The target was a Cyanophyceae HNH domain-containing protein.

Target sequence: MATACFGECPLCGRSLKLTFHHLIPKKLHRRTRFKKAYSKAELNQGVWICRLCHDGIHDHYDEMALAKHFPTLESIKTDPKIQRHAEWVAKQKVRC

Starting nanobody (VHH, numbered sequentially along the chain): QVQLVESGGGLVQVGGSLRLSCVVSGSIFGPTIMGWYRQAPGKRREMVADIVGRAFTDYAGSVKGRFTISRDNAKKTSYLQMNNVKPEDTGVYYCRLDTTGSYWGQGTQVTVSS

All complexes were modeled, and the binding outcomes drawn from them were predictions rather than measurements.

## Variant 1

The binder replacements Ala55→Val and Phe56→Leu, both in CDR2, were strongly disfavored by the calculation. In the starting design, binder Ala55 lay against target Arg33, while Phe56 packed among target Arg33, Phe34, Met64 and Lys68. The variant could not be placed reliably, possibly because leucine covered this helical surface less well than an aromatic ring. The starting design remained the parent sequence.

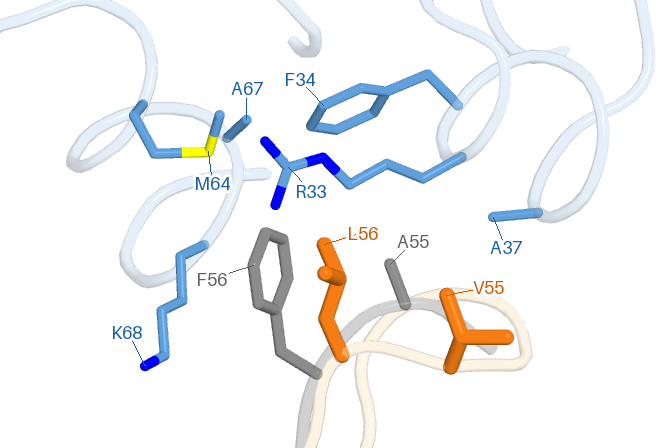
Ala55→Val and Phe56→Leu, with old side chains in gray, new ones in orange, and target residues, including Arg33, Phe34 and Met64, in blue. Throughout, dashed lines are the polar contacts of just the one model drawn; the text goes by what most predictions agree on, which may be fewer bonds.

## Variant 2

Pro31→Leu in CDR1 and Asp98→Asn in CDR3 left the prediction essentially unchanged. Leu31 kept proline's contacts with target Leu23, Ile24, Tyr38 and Gln45, exchanged Pro71 for Glu42, and added a backbone hydrogen bond with Gln45. Asn98, like aspartate, hydrogen-bonded to target Thr72 and rested against Glu74. Both appeared to fill the existing roles, and neither was adopted.

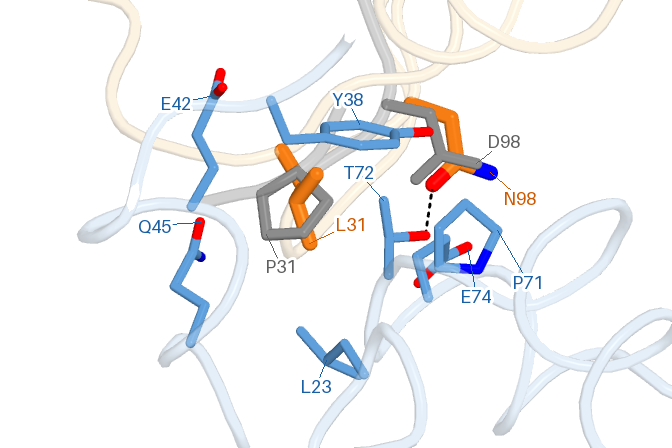
Pro31→Leu and Asp98→Asn with target Tyr38, Gln45, Thr72 and Glu74.

## Variant 3

Gly30→Asn with Thr99→Asn was heavily disfavored and was discarded. Binder Gly30 in CDR1 had only grazed target Glu42 and Gln45, whereas Thr99 in CDR3 had formed a main-chain hydrogen bond with target Glu74. No dependable complex emerged. Glycine permits unusual backbone angles, which CDR1 may have needed, but the two replacements were not separated.

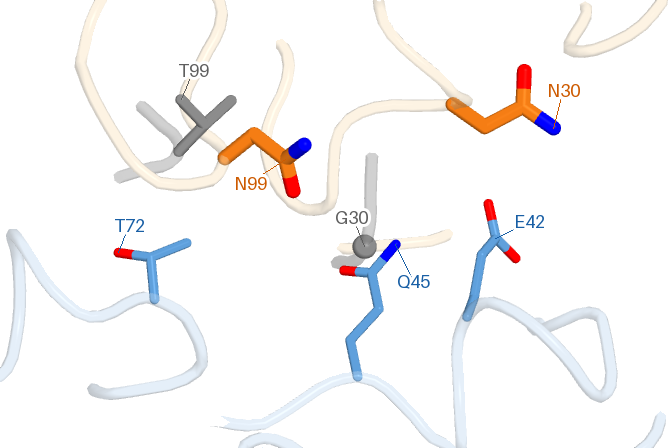
Gly30→Asn and Thr99→Asn with target Glu42, Gln45 and Thr72.

## Variant 4

Gly30→Ala and Thr99→Pro fared far worse than the parent sequence, which was kept. The binder's position became uncertain. Proline lacks an amide hydrogen and restricts the backbone, so it may have disturbed the main-chain pairing with target Glu74. Even a methyl group at binder position 30 might also have altered CDR1.

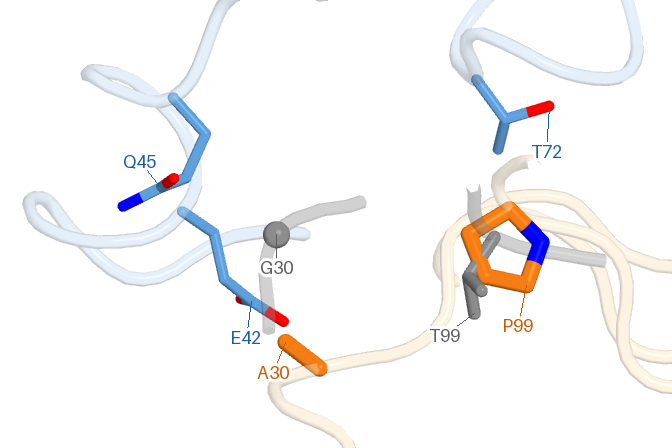
Gly30→Ala and Thr99→Pro overlaid on the parent pose, with target Glu42, Gln45 and Thr72.

## Variant 5

Combining Gly30→Asp with Arg96→Asn was also strongly disfavored, and the pair was dropped. Binder Arg96 in CDR3 had made only marginal contact with target Glu74, and the variant gave no trustworthy geometry. Besides removing the glycine, these replacements added negative charge near target Glu42 and withdrew positive charge near Glu74, either of which could have been costly.

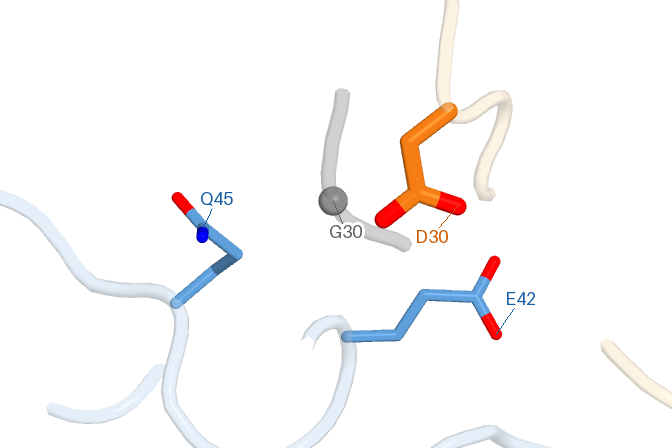
Gly30→Asp overlaid on the parent pose, with target Glu42 and Gln45.

## Variant 6

Ala55→Leu with Thr99→Asn was favored by the calculation and became the parent sequence. Where alanine had reached only target Arg33, Leu55 also met Phe34 and Ala37, although binder Phe56 lost its contact with Arg33. Asn99 preserved the main-chain bond with target Glu74. Wider nonpolar coverage of the helix was a plausible, though not isolated, source of the gain. The tolerance of Asn99 also pointed to Gly30→Asn as the liability in variant 3.

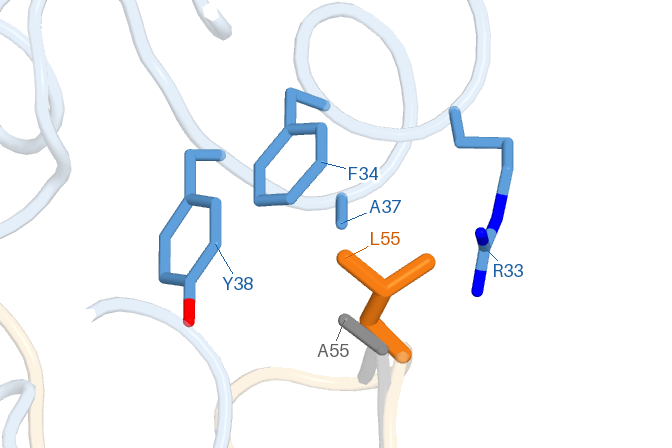
Ala55→Leu with target Arg33, Phe34, Ala37 and Tyr38.

## Variant 7

The CDR1 replacements Gly30→Asp and Ile33→Asp were strongly disfavored relative to the new parent sequence and were not kept. Binder Ile33 had rested on target Pro71, and no credible arrangement was found for the variant. A carboxylate would be a poor partner for that nonpolar ring, although the loss of Gly30 might have sufficed.

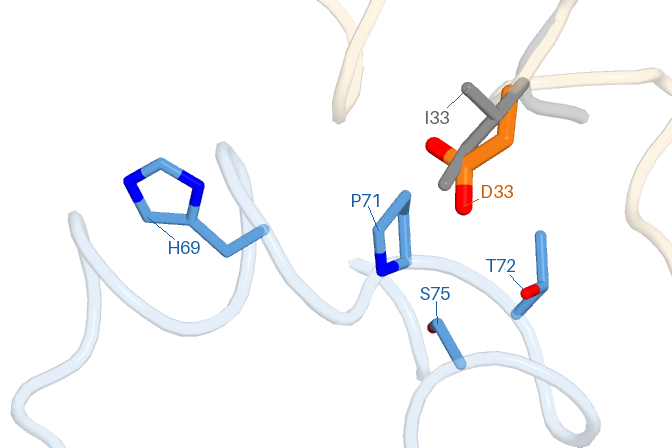
Ile33→Asp overlaid on the parent pose, with target His69, Pro71 and Thr72.

## Variant 8

With Pro31→Gln and Val52→Ala, predicted binding fell sharply, and the parent sequence stood. Binder Pro31 had nestled among target Leu23, Ile24, Tyr38 and Pro71, and Val52 in CDR2 had also contacted Pro71. The new contacts could not be assigned reliably. Introducing a polar amide while shortening a nearby hydrophobic side chain may have undermined this largely nonpolar cluster.

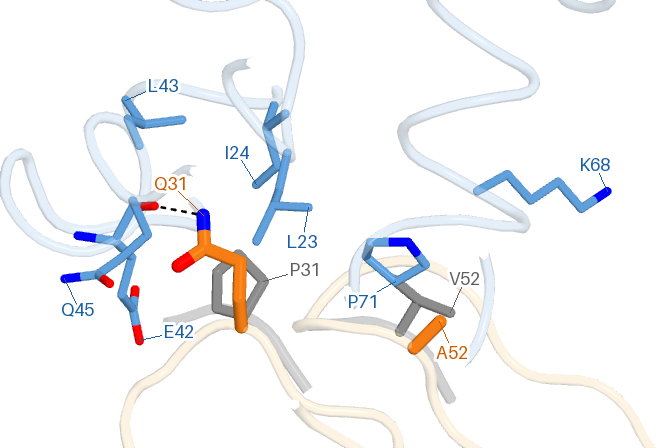
Pro31→Gln and Val52→Ala with target Leu23, Ile24 and Pro71.

## Variant 9

Phe29→Leu and Ile33→Leu, both in CDR1, were disfavored by a wide margin and discarded. Phe29 had only brushed target Gln45, while Ile33 had packed against target Pro71. The variant had no well-defined placement despite remaining hydrophobic at both sites. The contacts did not explain so large an effect, though side-chain shape may have mattered for supporting the loop.

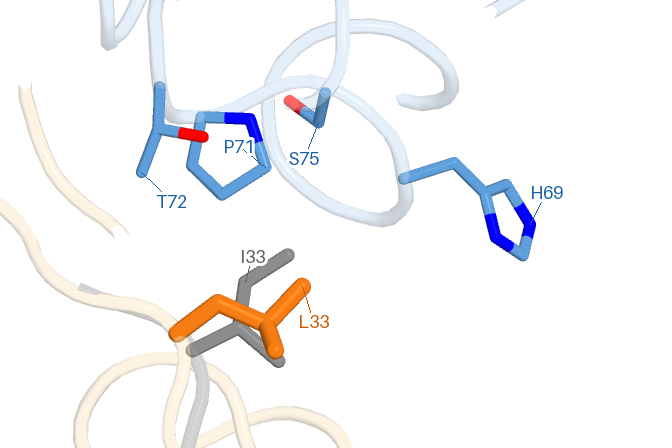
Ile33→Leu with target His69, Pro71, Thr72 and Ser75.

## Variant 10

Val52→Ile together with Thr100→Asn was disfavored and was not carried forward. Ile52 retained valine's contact with target Pro71, and Asn100 in CDR3 skimmed target Leu73 and Glu74, where threonine had skimmed only Glu74. Binder Pro31 gained packing against target Gln45. These small differences offered no clear reason for the decline.

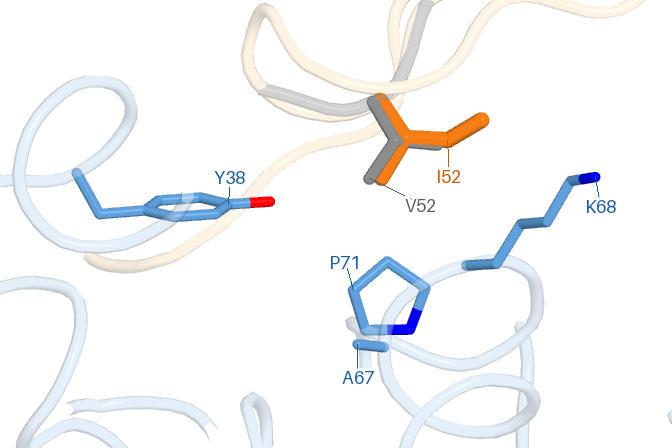
Val52→Ile with target Tyr38, Ala67, Lys68 and Pro71.

## Variant 11

For Pro31→Val and Thr100→Ile, the calculation preferred the parent sequence. Val31 kept target Ile24, Tyr38 and Pro71 but traded Leu23 for Glu42. Ile100 made only glancing contact with target Leu73 and Glu74. Binder Asn99 gained a main-chain bond with Leu73, which may have been outweighed by a poorer nonpolar fit at position 31.

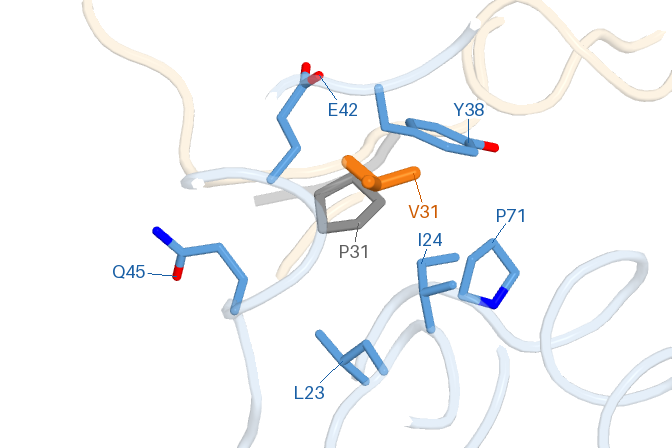
Pro31→Val with target Leu23, Ile24, Tyr38 and Glu42.

## Variant 12

The CDR3 replacements Asp98→Ser and Thr100→Tyr were strongly favored, and both entered the parent sequence. Asp98 had lain against target Glu74, whereas Ser98 hydrogen-bonded to both Thr72 and Glu74. Threonine had scarcely reached the target, but Tyr100 packed against Val47 and Leu73 and hydrogen-bonded to the Gly46 backbone. Binder Arg96 also formed a salt bridge with target Glu74, and binder Asn99 added backbone hydrogen bonds with target Thr72 and Leu73.

Removing a carboxylate beside Glu74 probably relieved repulsion, while the aromatic ring covered a nonpolar patch. The share of each replacement remained unresolved.

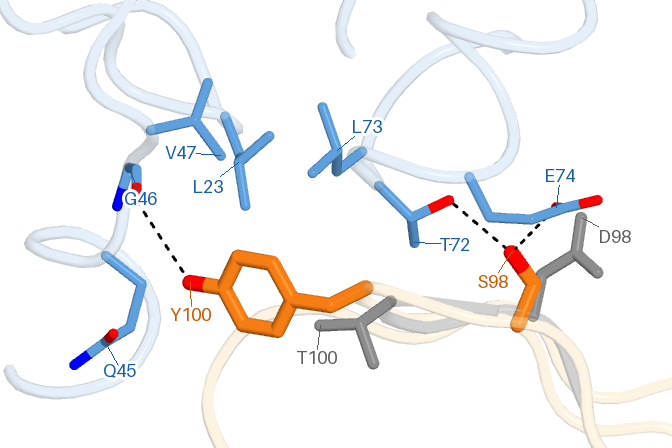
Asp98→Ser and Thr100→Tyr with target Gly46, Val47, Thr72, Leu73 and Glu74.

## Variant 13

Phe56→Gln with Ser98→Asn was strongly disfavored and was set aside. In the parent sequence, Phe56 had contacted target Arg33, Phe34 and Lys68, and Ser98 had bonded to target Thr72 and Glu74. The variant adopted a different pose, with Asn98 hydrogen-bonded to target Trp88 and Gln92, and Gln56 only just reaching target Arg95 and Cys96. Because Asn98 had been tolerated in variant 2, loss of the aromatic ring seemed the likelier cause.

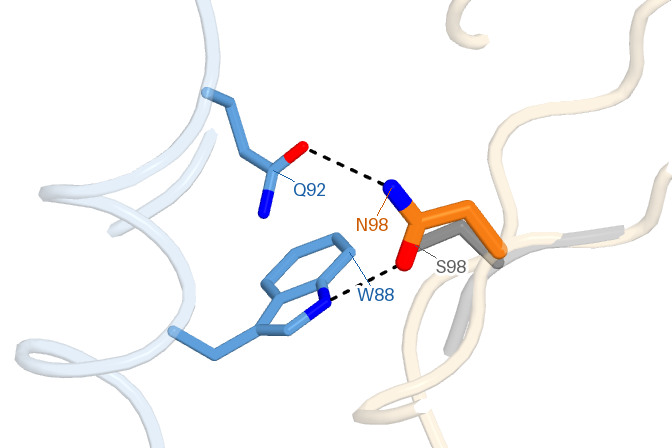
Ser98→Asn with target Trp88 and Gln92, the parent binder overlaid on the variant's pose.

## Variant 14

Met34→Leu and Gly53→Lys improved the prediction, giving a new parent sequence. Gly53 in CDR2 had lightly touched target Tyr38. Lys53 lay along target Ala37 and Tyr38 and formed a salt bridge with Glu42, a setting suited to its hydrocarbon stem and charged tip. Binder Phe29 gained packing with target Ala41 and Gln45, as did binder Pro31 with Gln45, while Tyr100 lost its bond to target Gly46. Position 34 in CDR1 had no consistent target contact before or after, so lysine was the more probable contributor, although an indirect effect of Leu34 was possible.

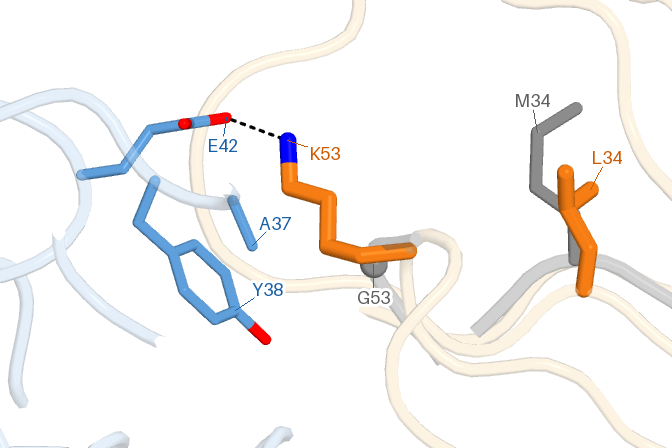
Gly53→Lys and Met34→Leu with target Ala37, Tyr38 and Glu42.

## Variant 15

Pro31→Arg and Arg96→Ser were heavily disfavored, leaving the parent sequence in place. No reliable complex was obtained. A long, charged side chain probably fitted poorly where proline had met target Leu23, Ile24, Tyr38, Gln45 and Pro71, and serine could not reproduce the salt bridge to target Glu74.

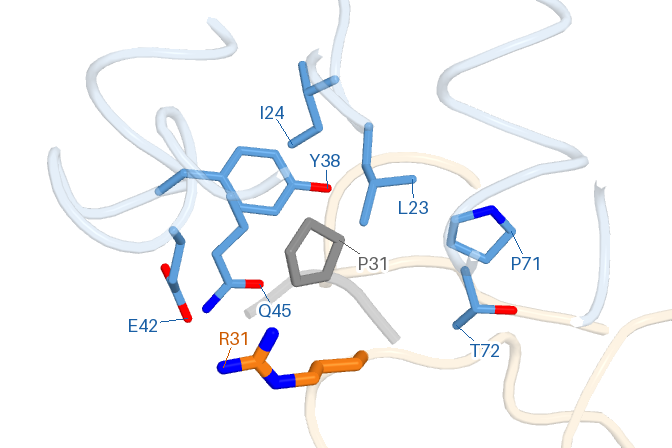
Pro31→Arg with target Leu23, Ile24, Tyr38 and Pro71.

## Variant 16

Arg96→Phe with Gly101→Leu in CDR3 was disfavored by the calculation and was not retained. Phe96 made no persistent target contact, and Leu101, like glycine, stayed at the fringe of target Glu74. The salt bridge disappeared, along with the bonds from binder Ser98 to Glu74 and from binder Asn99 to target Leu73. A new hydrogen bond from binder Ser102 to Glu74 apparently did not compensate.

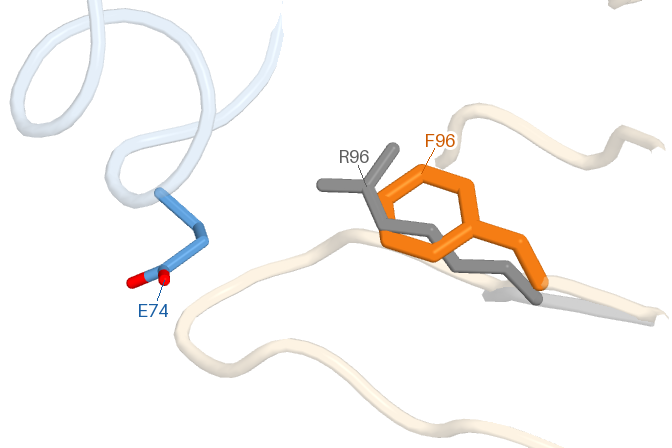
Arg96→Phe with target Glu74.

## Variant 17

Phe29→His and Phe56→Gln fell far below the parent sequence and were rejected. Phe29 had lain against target Ala41 and Gln45, and Phe56 against target Phe34, Met64, Ala67 and Lys68. With both made more polar, the binder could not be positioned with confidence. This again suggested a need for Phe56, although it was never replaced alone.

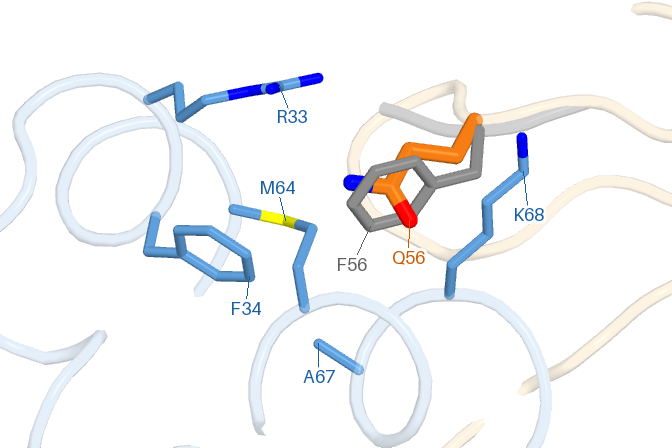
Phe56→Gln overlaid on the parent pose, with target Phe34, Met64, Ala67 and Lys68.

## Variant 18

Thr32→Leu with Tyr100→Phe was neither favored nor disfavored, so the parent sequence was kept. Position 32 in CDR1 remained peripheral to target Thr72, and Phe100 preserved the packing against target Val47 and Leu73. Target Glu42 gained a contact with binder Phe29 and a backbone hydrogen bond from Gly30. The ring at position 100 thus appeared to matter more than its hydroxyl.

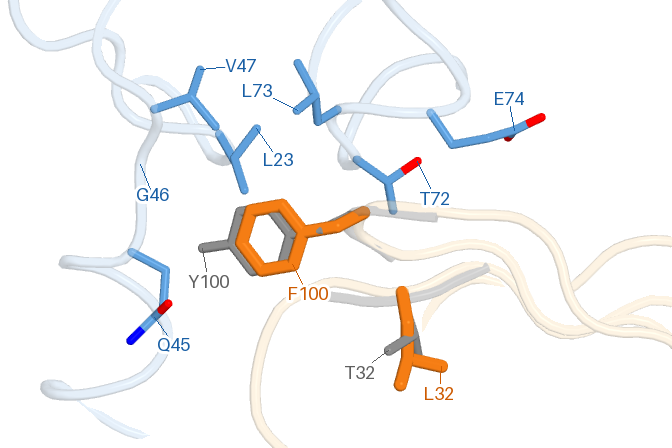
Tyr100→Phe and Thr32→Leu with target Val47, Thr72 and Leu73.

## Variant 19

Pro31→Ile and Gly101→Asn made no appreciable difference to the calculation and were not adopted. Ile31 exchanged target Leu23 for Glu42, kept proline's other contacts and added a backbone hydrogen bond with Gln45. Asn101 remained marginal to target Glu74. Binder Phe29 lost target Ala41 and Gln45, and binder Lys53 lost target Ala37, so gains and losses may have canceled.

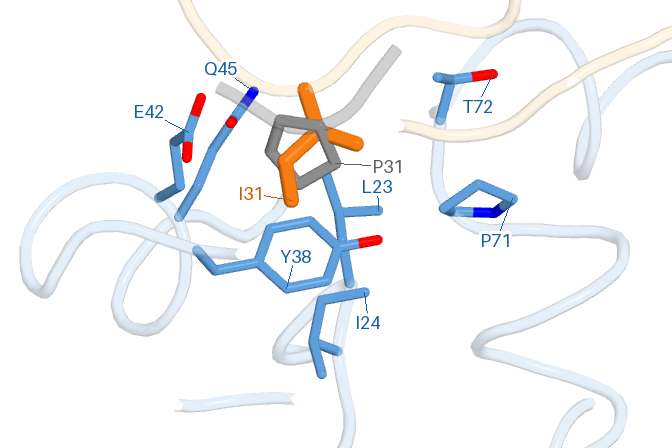
Pro31→Ile with target Ile24, Tyr38, Glu42, Gln45 and Pro71.

## Final design and target preferences

The best design overall was variant 14, which the calculation strongly favored over the starting nanobody and modeled with a confident interface. It carried Met34→Leu, Gly53→Lys, Ala55→Leu, Asp98→Ser, Thr99→Asn and Thr100→Tyr.

Final sequence: QVQLVESGGGLVQVGGSLRLSCVVSGSIFGPTILGWYRQAPGKRREMVADIVKRLFTDYAGSVKGRFTISRDNAKKTSYLQMNNVKPEDTGVYYCRLSNYGSYWGQGTQVTVSS

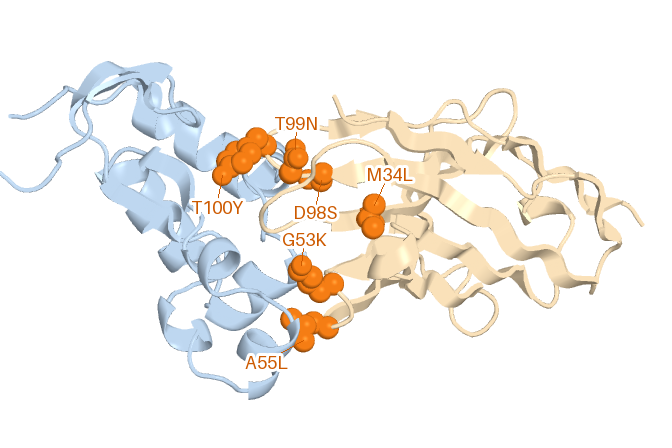
The final complex, with the target in pale blue, the binder in pale orange, and side chains differing from the start as orange spheres.

The predictions favored nonpolar packing flanked by positive partners for target Glu42 and Glu74, although preferences at individual positions were inferred from paired replacements. Binder position 31 suited proline against target Leu23, Ile24, Tyr38 and Pro71; leucine and isoleucine were tolerated, whereas the valine variant declined. Binder Ile33 and Val52 also covered Pro71. In CDR2, the preferred combination was Leu55 and aromatic Phe56 around target Phe34, with Lys53 reaching Glu42. In CDR3, it was Arg96 and a small, neutral hydrogen-bonding residue at 98 beside Glu74, main-chain pairing at 99, and an aromatic ring at 100 over target Val47 and Leu73.

The calculations argued against polar or charged side chains at binder positions 31, 33 and 56, and against proline at 99. Every variant that replaced binder Phe29, Gly30, Ile33, Val52, Phe56 or Arg96 was disfavored, even where the replacement was conservative or the original residue hardly contacted the target.